# Substitutions in a nanobody directed at a FlgD Ig-like domain-containing protein

## The target and the starting design

The starting design was a 113-residue nanobody (VHH) with no well-defined position on its target, a FlgD Ig-like domain-containing protein from unclassified Elusimicrobiota. All structures and binding outcomes here were computed, not measured.

Target sequence, possibly a single domain: MAALAILCAGTLRAEGNPVQYLPGMAASGGLPREIITDLTNYPNPFDSRKPGMEGQTLISYMLAKDAKVSVEVYGLLGHRVRSWEFTAGANGGRQGSNLITWDGTNDAGRKVSKGGYLAQIVIETPETTVTAVRKIGVIH

Starting nanobody: QVQLQESGGGLVQPGGSLRLSCAASGTSIRGKPMGWYRQAPGKERELVASIFKQDVTVYAESVEGRFTISRDNVKNTLYLQMNSLKPEDTAMYYCRDFRTGSWGQGTQVTVSS

Folding the sequences together gives this model.
């Protein structure tokens, strides 16, 4: 079966700001792949006051291998509002597709103010650590 | 107790450059999320540049390509290199440690002919 050779994809484009990853690699010749790809969230911005799933944003990404993943969300005034940790192999930290929801609440369960937020995503394996940052908008 | 002290502001002509410093004490800045903010008269304080773990950076669109955030972990100092300055960049500039919420006292940048 044909394997798609991917030569170097260092930066994925996301809405406004590039996400920083380890360099991409070609499949032929045995070059390693980036540990995290396809990082996005939808909807973005999202209206956190809507009920149910319409009031959430879905943060999705692909991992090349199982990894510990830490996610911290900061408001643009630089305060941490929410955090998660995921063990390697569980959702959030598994090889392949991962999906995390954020309903726009802080660690105390209260809705955050409308505005911009920055999600720091840290991926840790025994071999390496990679950090990505995603800009998320909350509207009301 | 974390303390942040900004310096390096001043008066500069349009097109000029300045380098702001934020000396930190009471904590190491290595690997910590930090940012530079500015507040122009009559406006709300806004984030212009931020730095995260492994020195991943994020910039406001208005300064991307002209400003560079960086840090020196040995000197425990955060920097903002500001190039191609415009009158619109005139503001009081502050650094912030995102984890503690600490602010510095600010340093004034004025860009005028």
């Amino acid at each position: 079966m044909a394997a798609l050779a991917i030569l170097c994809a260092g930066t994925l484009r996301a809405e406004g700001n590039p996400v920083q990853y380890l360099p991409g690699m070609a499949a032929s010749g045995g070059l390693p792949r980036e540990i995290i790809t396809d990082l996005t969230n939808y909807p973005n911005p999202f209206d956190s006051r809507k009920p149910g799933m319409e009031g959430q944003t879905l943060i999705s990404y692909m991992l090349a291998k199982d990894a510990k993943v830490s996610v911290e969300v900061y408001g643009l005034l630089g305060h941490r509002v929410r955090s998660w940790e995921f063990t390697a192999g569980a959702n959030g930290g598994r090889q392949g597709s991962n999906l995390i929801t954020w309903d726009g609440t802080n660690d105390a369960g209260r809705k955050v103010s409308k505005g911009g937020y920055l999600a720091q995503i840290v991926i840790e394996t025994p071999e390496t650590t990679v950090t990505a940052v995603r800009k998320i908008g909350v509207i009301h | 107790q974390v303390q942040l002290q900004e310096s390096g502001g001043g008066l500069v002509q349009p097109g000029g450059s300045l380098r702001l410093s934020c000396a930190a004490s009471g904590t190491s800045i290595r690997g910590k999320p930090m940012g530079w903010y500015r507040q122009a008269p009559g406006k709300e304080r806004e984030l212009v540049a931020s730095i995260f773990k492994q020195d991943v950076t994020v910039y406001a669109e208005s300064v991307e390509g002209r400003f560079t955030i960086s840090r020196d972990n040995v000197k425990n100092t955060l920097y903002l290199q500001m190039n191609s300055l415009k009158p619109e960049d005139t503001a009081m500039y502050y650094c912030r440690d995102f984890r503690t919420g600490s602010w510095g006292q600010g340093t004034q940048v004025t860009v005028s002919s």

Numbering is sequential along each chain, rather than following an antibody scheme. Every substitution was made in the binder, and each variant was built on and compared with the baseline, the best design up to that point.

## The CDR2 and CDR3 loops

In the variant with isoleucine in place of Val56 (CDR2) and alanine in place of Asp97 (CDR3), the predicted hold on the target was weaker. Neither design settled into a reliable pose, so contacts could not explain the difference.

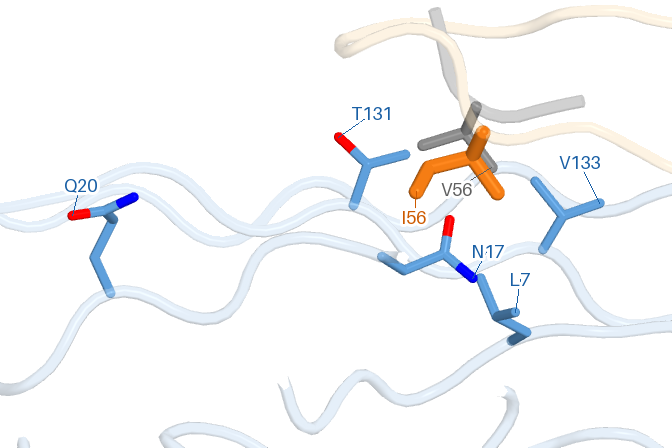
Isoleucine at position 56 with target Thr131 and Val133; in close-ups, old side chains are gray, new ones orange and target residues blue. Dashes in these pictures mark polar contacts in a single prediction; the discussion ignores those that don't recur across predictions.

Arginine in place of Ser50 with histidine in place of Val56 appeared detrimental to predicted binding. Both CDR2 side chains became larger, and the placement remained uncertain.

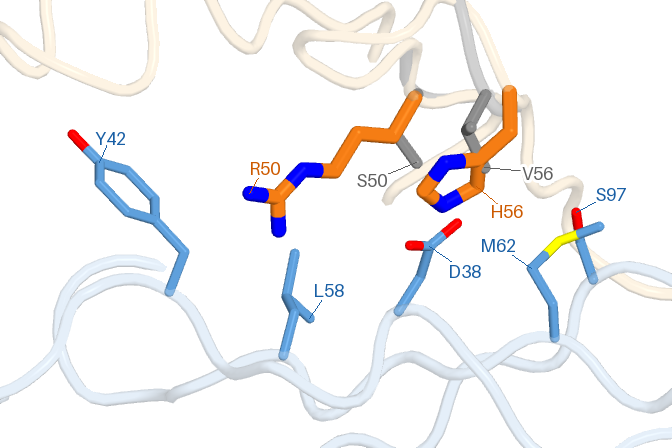
Arg50 and His56 with target Asp38, Tyr42 and Leu58, the old binder superposed on the new pose.

Relative to the baseline, lysine in place of Arg96 and arginine in place of Phe98 made the modelled interaction weaker. CDR3 traded an aromatic ring for extra positive charge, again without a dependable pose.

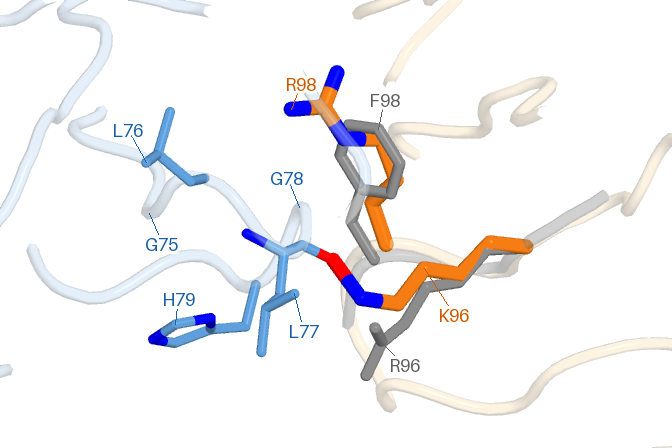
Lys96 and Arg98 with target Gly75 to His79, the old binder superposed on the new pose.

For valine in place of Phe52 and leucine in place of Phe98, the computed change in binding was a decrease. Two rings gave way to smaller aliphatic groups, but no interface could be assigned.

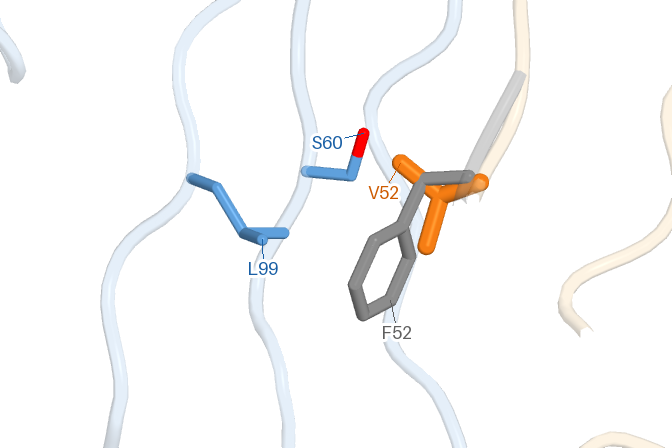
Valine at position 52 with target Ser60 and Leu99, the old binder superposed on the new pose.

With methionine in place of Ser50 and arginine in place of Thr57, expected affinity was higher. A defined pose emerged, with Met50 against target Leu118 and Arg57 lacking a persistent partner. Methionine's longer, nonpolar chain plausibly suited the leucine, although neither substitution was tested alone. This variant became the baseline.

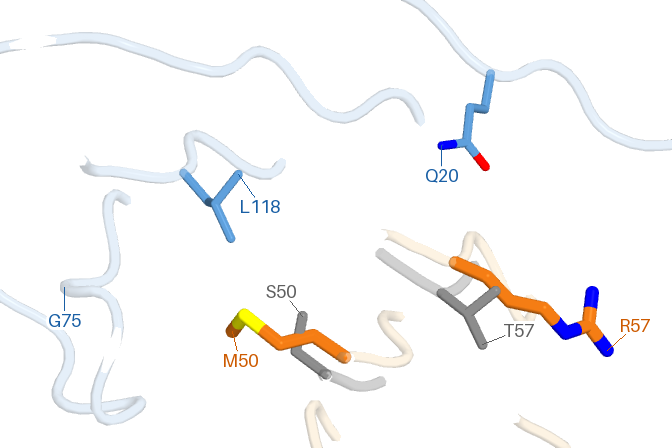
Met50 and Arg57 with target Gln20, Gly75 and Leu118.

## Contacts with the target's strands

In the variant with glycine in place of Gln54 and methionine in place of Phe98, the predicted hold was weaker. Gln54 had lain along target Thr129, Val130 and Thr131, hydrogen-bonding to both threonine backbones and the Thr131 side chain. Phe98 had rested on target Tyr74 and Gly78. The pose became uncertain, perhaps because glycine has no side chain to sustain those bonds.

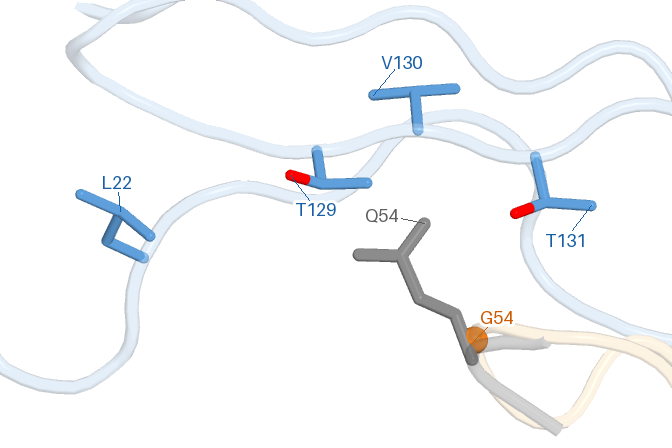
Glycine at position 54 with target Thr129, Val130 and Thr131.

Leucine in place of Pro33 (CDR1) with valine in place of Lys53 appeared strongly detrimental to predicted binding. Pro33 had met target Tyr74, while Lys53 touched target Val122 and bonded through its backbone to target Gln120. No reliable pose survived. Losing proline's rigidity or introducing a β-branched valine could each have disturbed the loops.

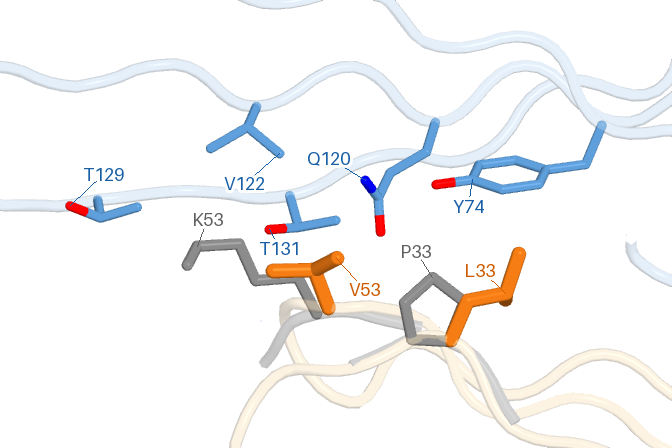
Leu33 and Val53 with target Tyr74, Gln120 and Val122, the variant superposed on the earlier pose.

Lysine in place of Arg57 and phenylalanine in place of Tyr59 left the modelled interaction about as strong as before. Lys57 gained a backbone-to-backbone hydrogen bond with target Glu15, while position 59 lost one with target Arg13 and only grazed target Leu12. The gain and loss may have cancelled, and the baseline was retained.

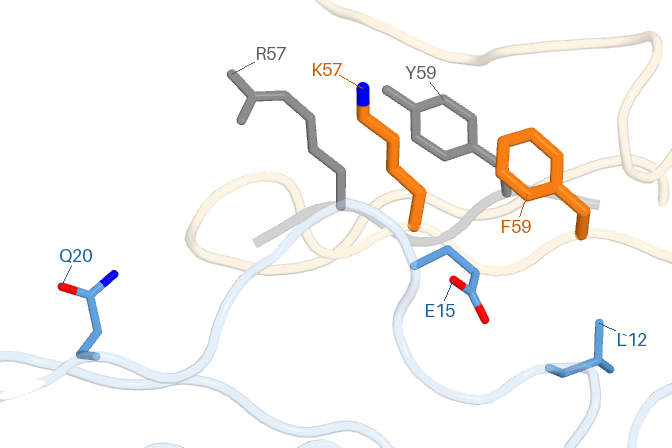
Lys57 and Phe59 with target Leu12, Glu15 and Gln20.

For glutamine in place of Lys53 and methionine in place of Phe98, the computed change in binding was a large increase. Gln53 still engaged target Gln120 and Val122, and Met98 still covered target Tyr74 and Gly78. Binder Met50 additionally reached target Leu76, but these similar contacts hardly explained so large a gain. Both substitutions were carried forward. Because Met98 was accommodated here, Gly54 became the likelier cause of the earlier decline.

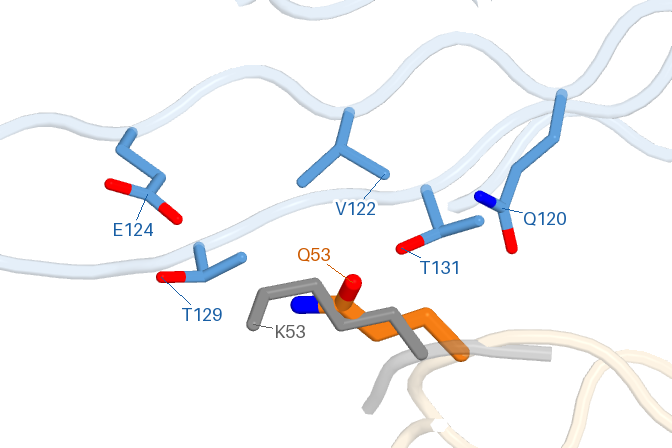
Glutamine at position 53 with target Gln120, Val122 and Glu124.

## The Tyr74 surface and the Thr131 strand

With threonine in place of Met98 and histidine in place of Arg99, expected affinity was essentially unchanged. Thr98 kept the same partners. Arg99 had formed a salt bridge with target Glu72 and a hydrogen bond to target Tyr74, while lying near the like-charged target Arg80; histidine merely brushed Tyr74. Binder Gln53 gained contacts with target Gln120 and Thr131, but binder Tyr37 lost its bond to target Leu76 and Met50 lost its packing. Relief of repulsion may have helped offset the losses. The baseline stood.

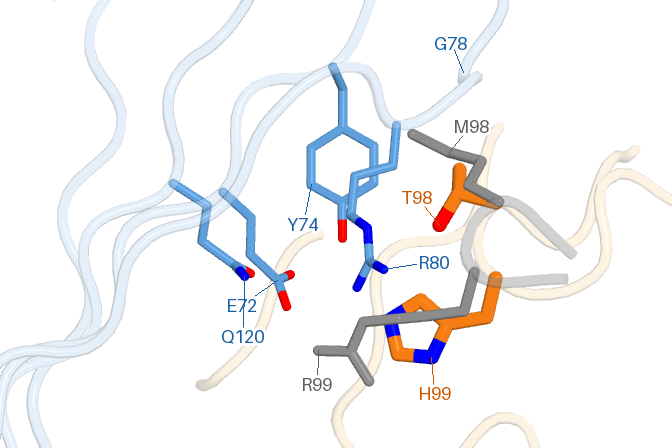
Thr98 and His99 with target Glu72, Tyr74, Gly78 and Arg80.

In the variant with phenylalanine in place of Tyr59 and arginine in place of Met98, the predicted hold was much weaker. Tyr59 had only skimmed target Leu12, whereas Met98 had lain on target Tyr74 and Gly78. The pose was no longer defined. Since Phe59 had been tolerated before, suspicion fell on placing a charge at this packed site, near target Arg80.

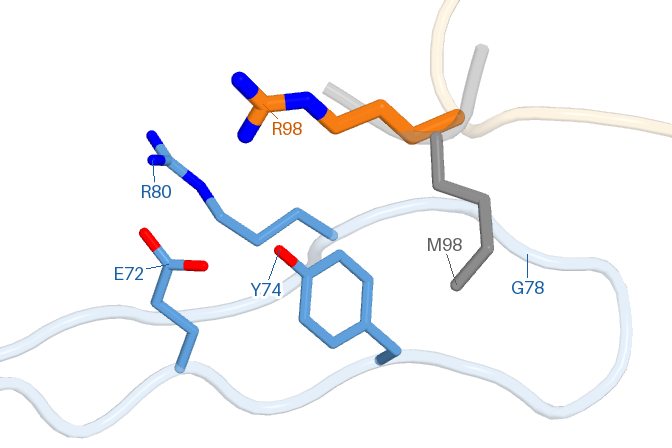
Arginine at position 98 with target Glu72, Tyr74, Gly78 and Arg80.

Methionine in place of Gln54 with phenylalanine in place of Tyr59 appeared highly detrimental to predicted binding. Met54 still touched target Thr129 and Thr131 but formed none of glutamine's hydrogen bonds. Phe59 gained a backbone bond with target Arg13 and contact with target Glu15, and binder Gln53 gained a backbone bond to target Thr131. The decline despite these gains suggested that Gln54's amide mattered more than its bulk.

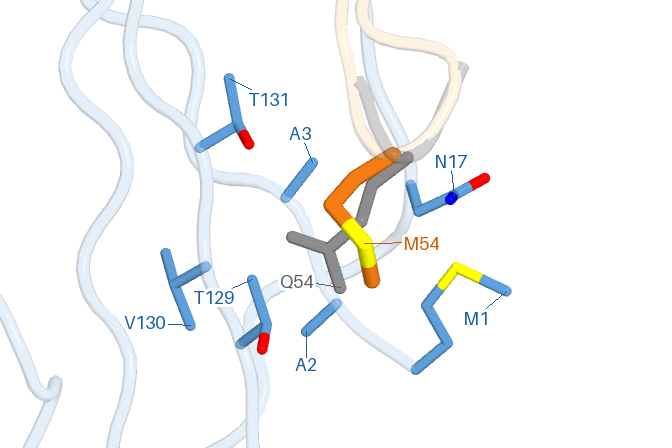
Methionine at position 54 with target Thr129, Val130 and Thr131.

## The periphery and the Leu76–His79 loop

Relative to the baseline, asparagine in place of Gly31 (CDR1) and aspartate in place of Thr100 (CDR3) made the modelled interaction stronger. Neither position touched the target consistently before or after, so contacts offered no explanation. Both substitutions entered the baseline.

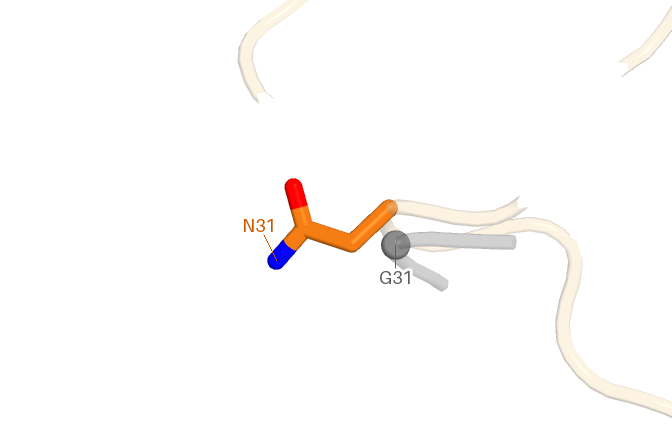
Asparagine at position 31, with no target residue close enough to draw.

For phenylalanine in place of Tyr59 and proline in place of Arg96, the computed change in binding was a large decrease. Arg96 had bonded to the backbone of target Leu77 and leaned on target His79; proline, which cannot donate a hydrogen bond, did neither. The pose shifted, and position 59 lost its backbone bond with target Arg13. Binder Tyr37 traded its Leu77 bond for packing on target Leu76, and Met50 left both its leucine partners, although Gln53 gained a bond to target Thr131. Pro96 seemed the likelier cause.

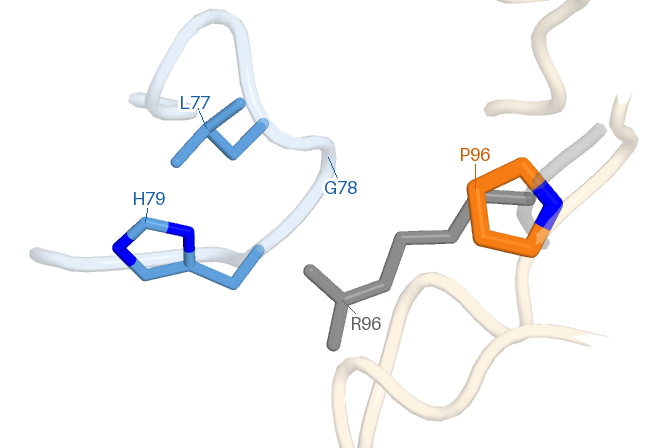
Proline at position 96 with target Leu77, Gly78 and His79.

## The nonpolar face around Tyr74 and Val133

With tyrosine in place of Phe52 and glutamate in place of Arg57, expected affinity was far lower. Phe52 had nestled among target Tyr74, Leu118, Gln120 and Val133, while Arg57 lightly touched target Ala14 and Glu15. No dependable pose remained. A buried hydroxyl, repulsion from Glu15, or both might have been responsible.

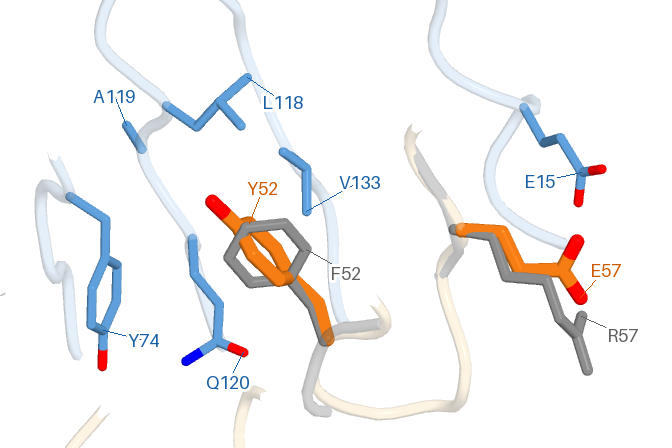
Tyr52 and Glu57 with target Glu15, Tyr74, Leu118 and Val133, the variant superposed on the earlier pose.

In the variant with tyrosine in place of Pro33 and proline in place of Val56, the predicted hold was much weaker. Pro33 had contacted target Tyr74, and Val56 had covered target Thr131 and Val133. The placement became uncertain, possibly because tyrosine crowded the interface or proline distorted CDR2.

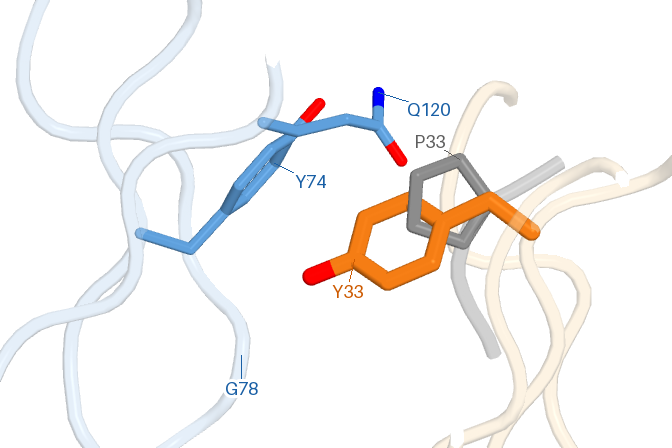
Tyrosine at position 33 with target Tyr74, Gly78 and Gln120.

## The interface as a whole

The best design carried Asn31, Met50, Gln53, Arg57, Met98 and Asp100. Its interface was confidently modelled, and its predicted binding was far better than that of the starting design.

Best design: QVQLQESGGGLVQPGGSLRLSCAASGTSIRNKPMGWYRQAPGKERELVAMIFQQDVRVYAESVEGRFTISRDNVKNTLYLQMNSLKPEDTAMYYCRDMRDGSWGQGTQVTVSS

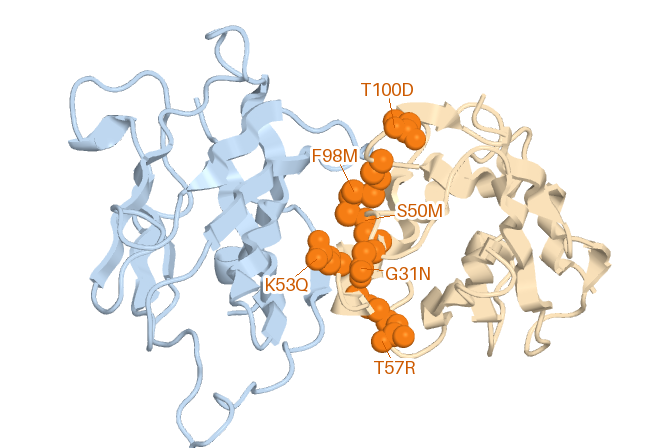
The whole complex, with the target pale blue, the binder pale orange and side chains differing from the start as orange spheres.

The predictions favored nonpolar binder side chains over target Tyr74, Leu76, Leu118 and Val133: proline at 33, methionine at 50, phenylalanine at 52 and valine at 56. Position 98 accommodated uncharged residues, including methionine and threonine. Binder Leu47 and Val58 extended the packing to target Leu12 and Ala14.

Around this core, the models favored hydrogen bonds to the target's backbone, from Gln54 to Thr129–Thr131, from Tyr37 and Arg96 to the Leu76–Gly78 loop, and from the Tyr59 backbone to Arg13. Glutamine suited position 53 beside target Gln120 and Val122, whereas the Arg99 salt bridge appeared dispensable.

Because substitutions came in pairs, individual effects remained inferences. With that caveat, the predictions argued against removing the amide at 54, placing arginine at 98 or proline at 56 or 96, enlarging position 33, replacing Phe52, or putting an acid at 57 near target Glu15.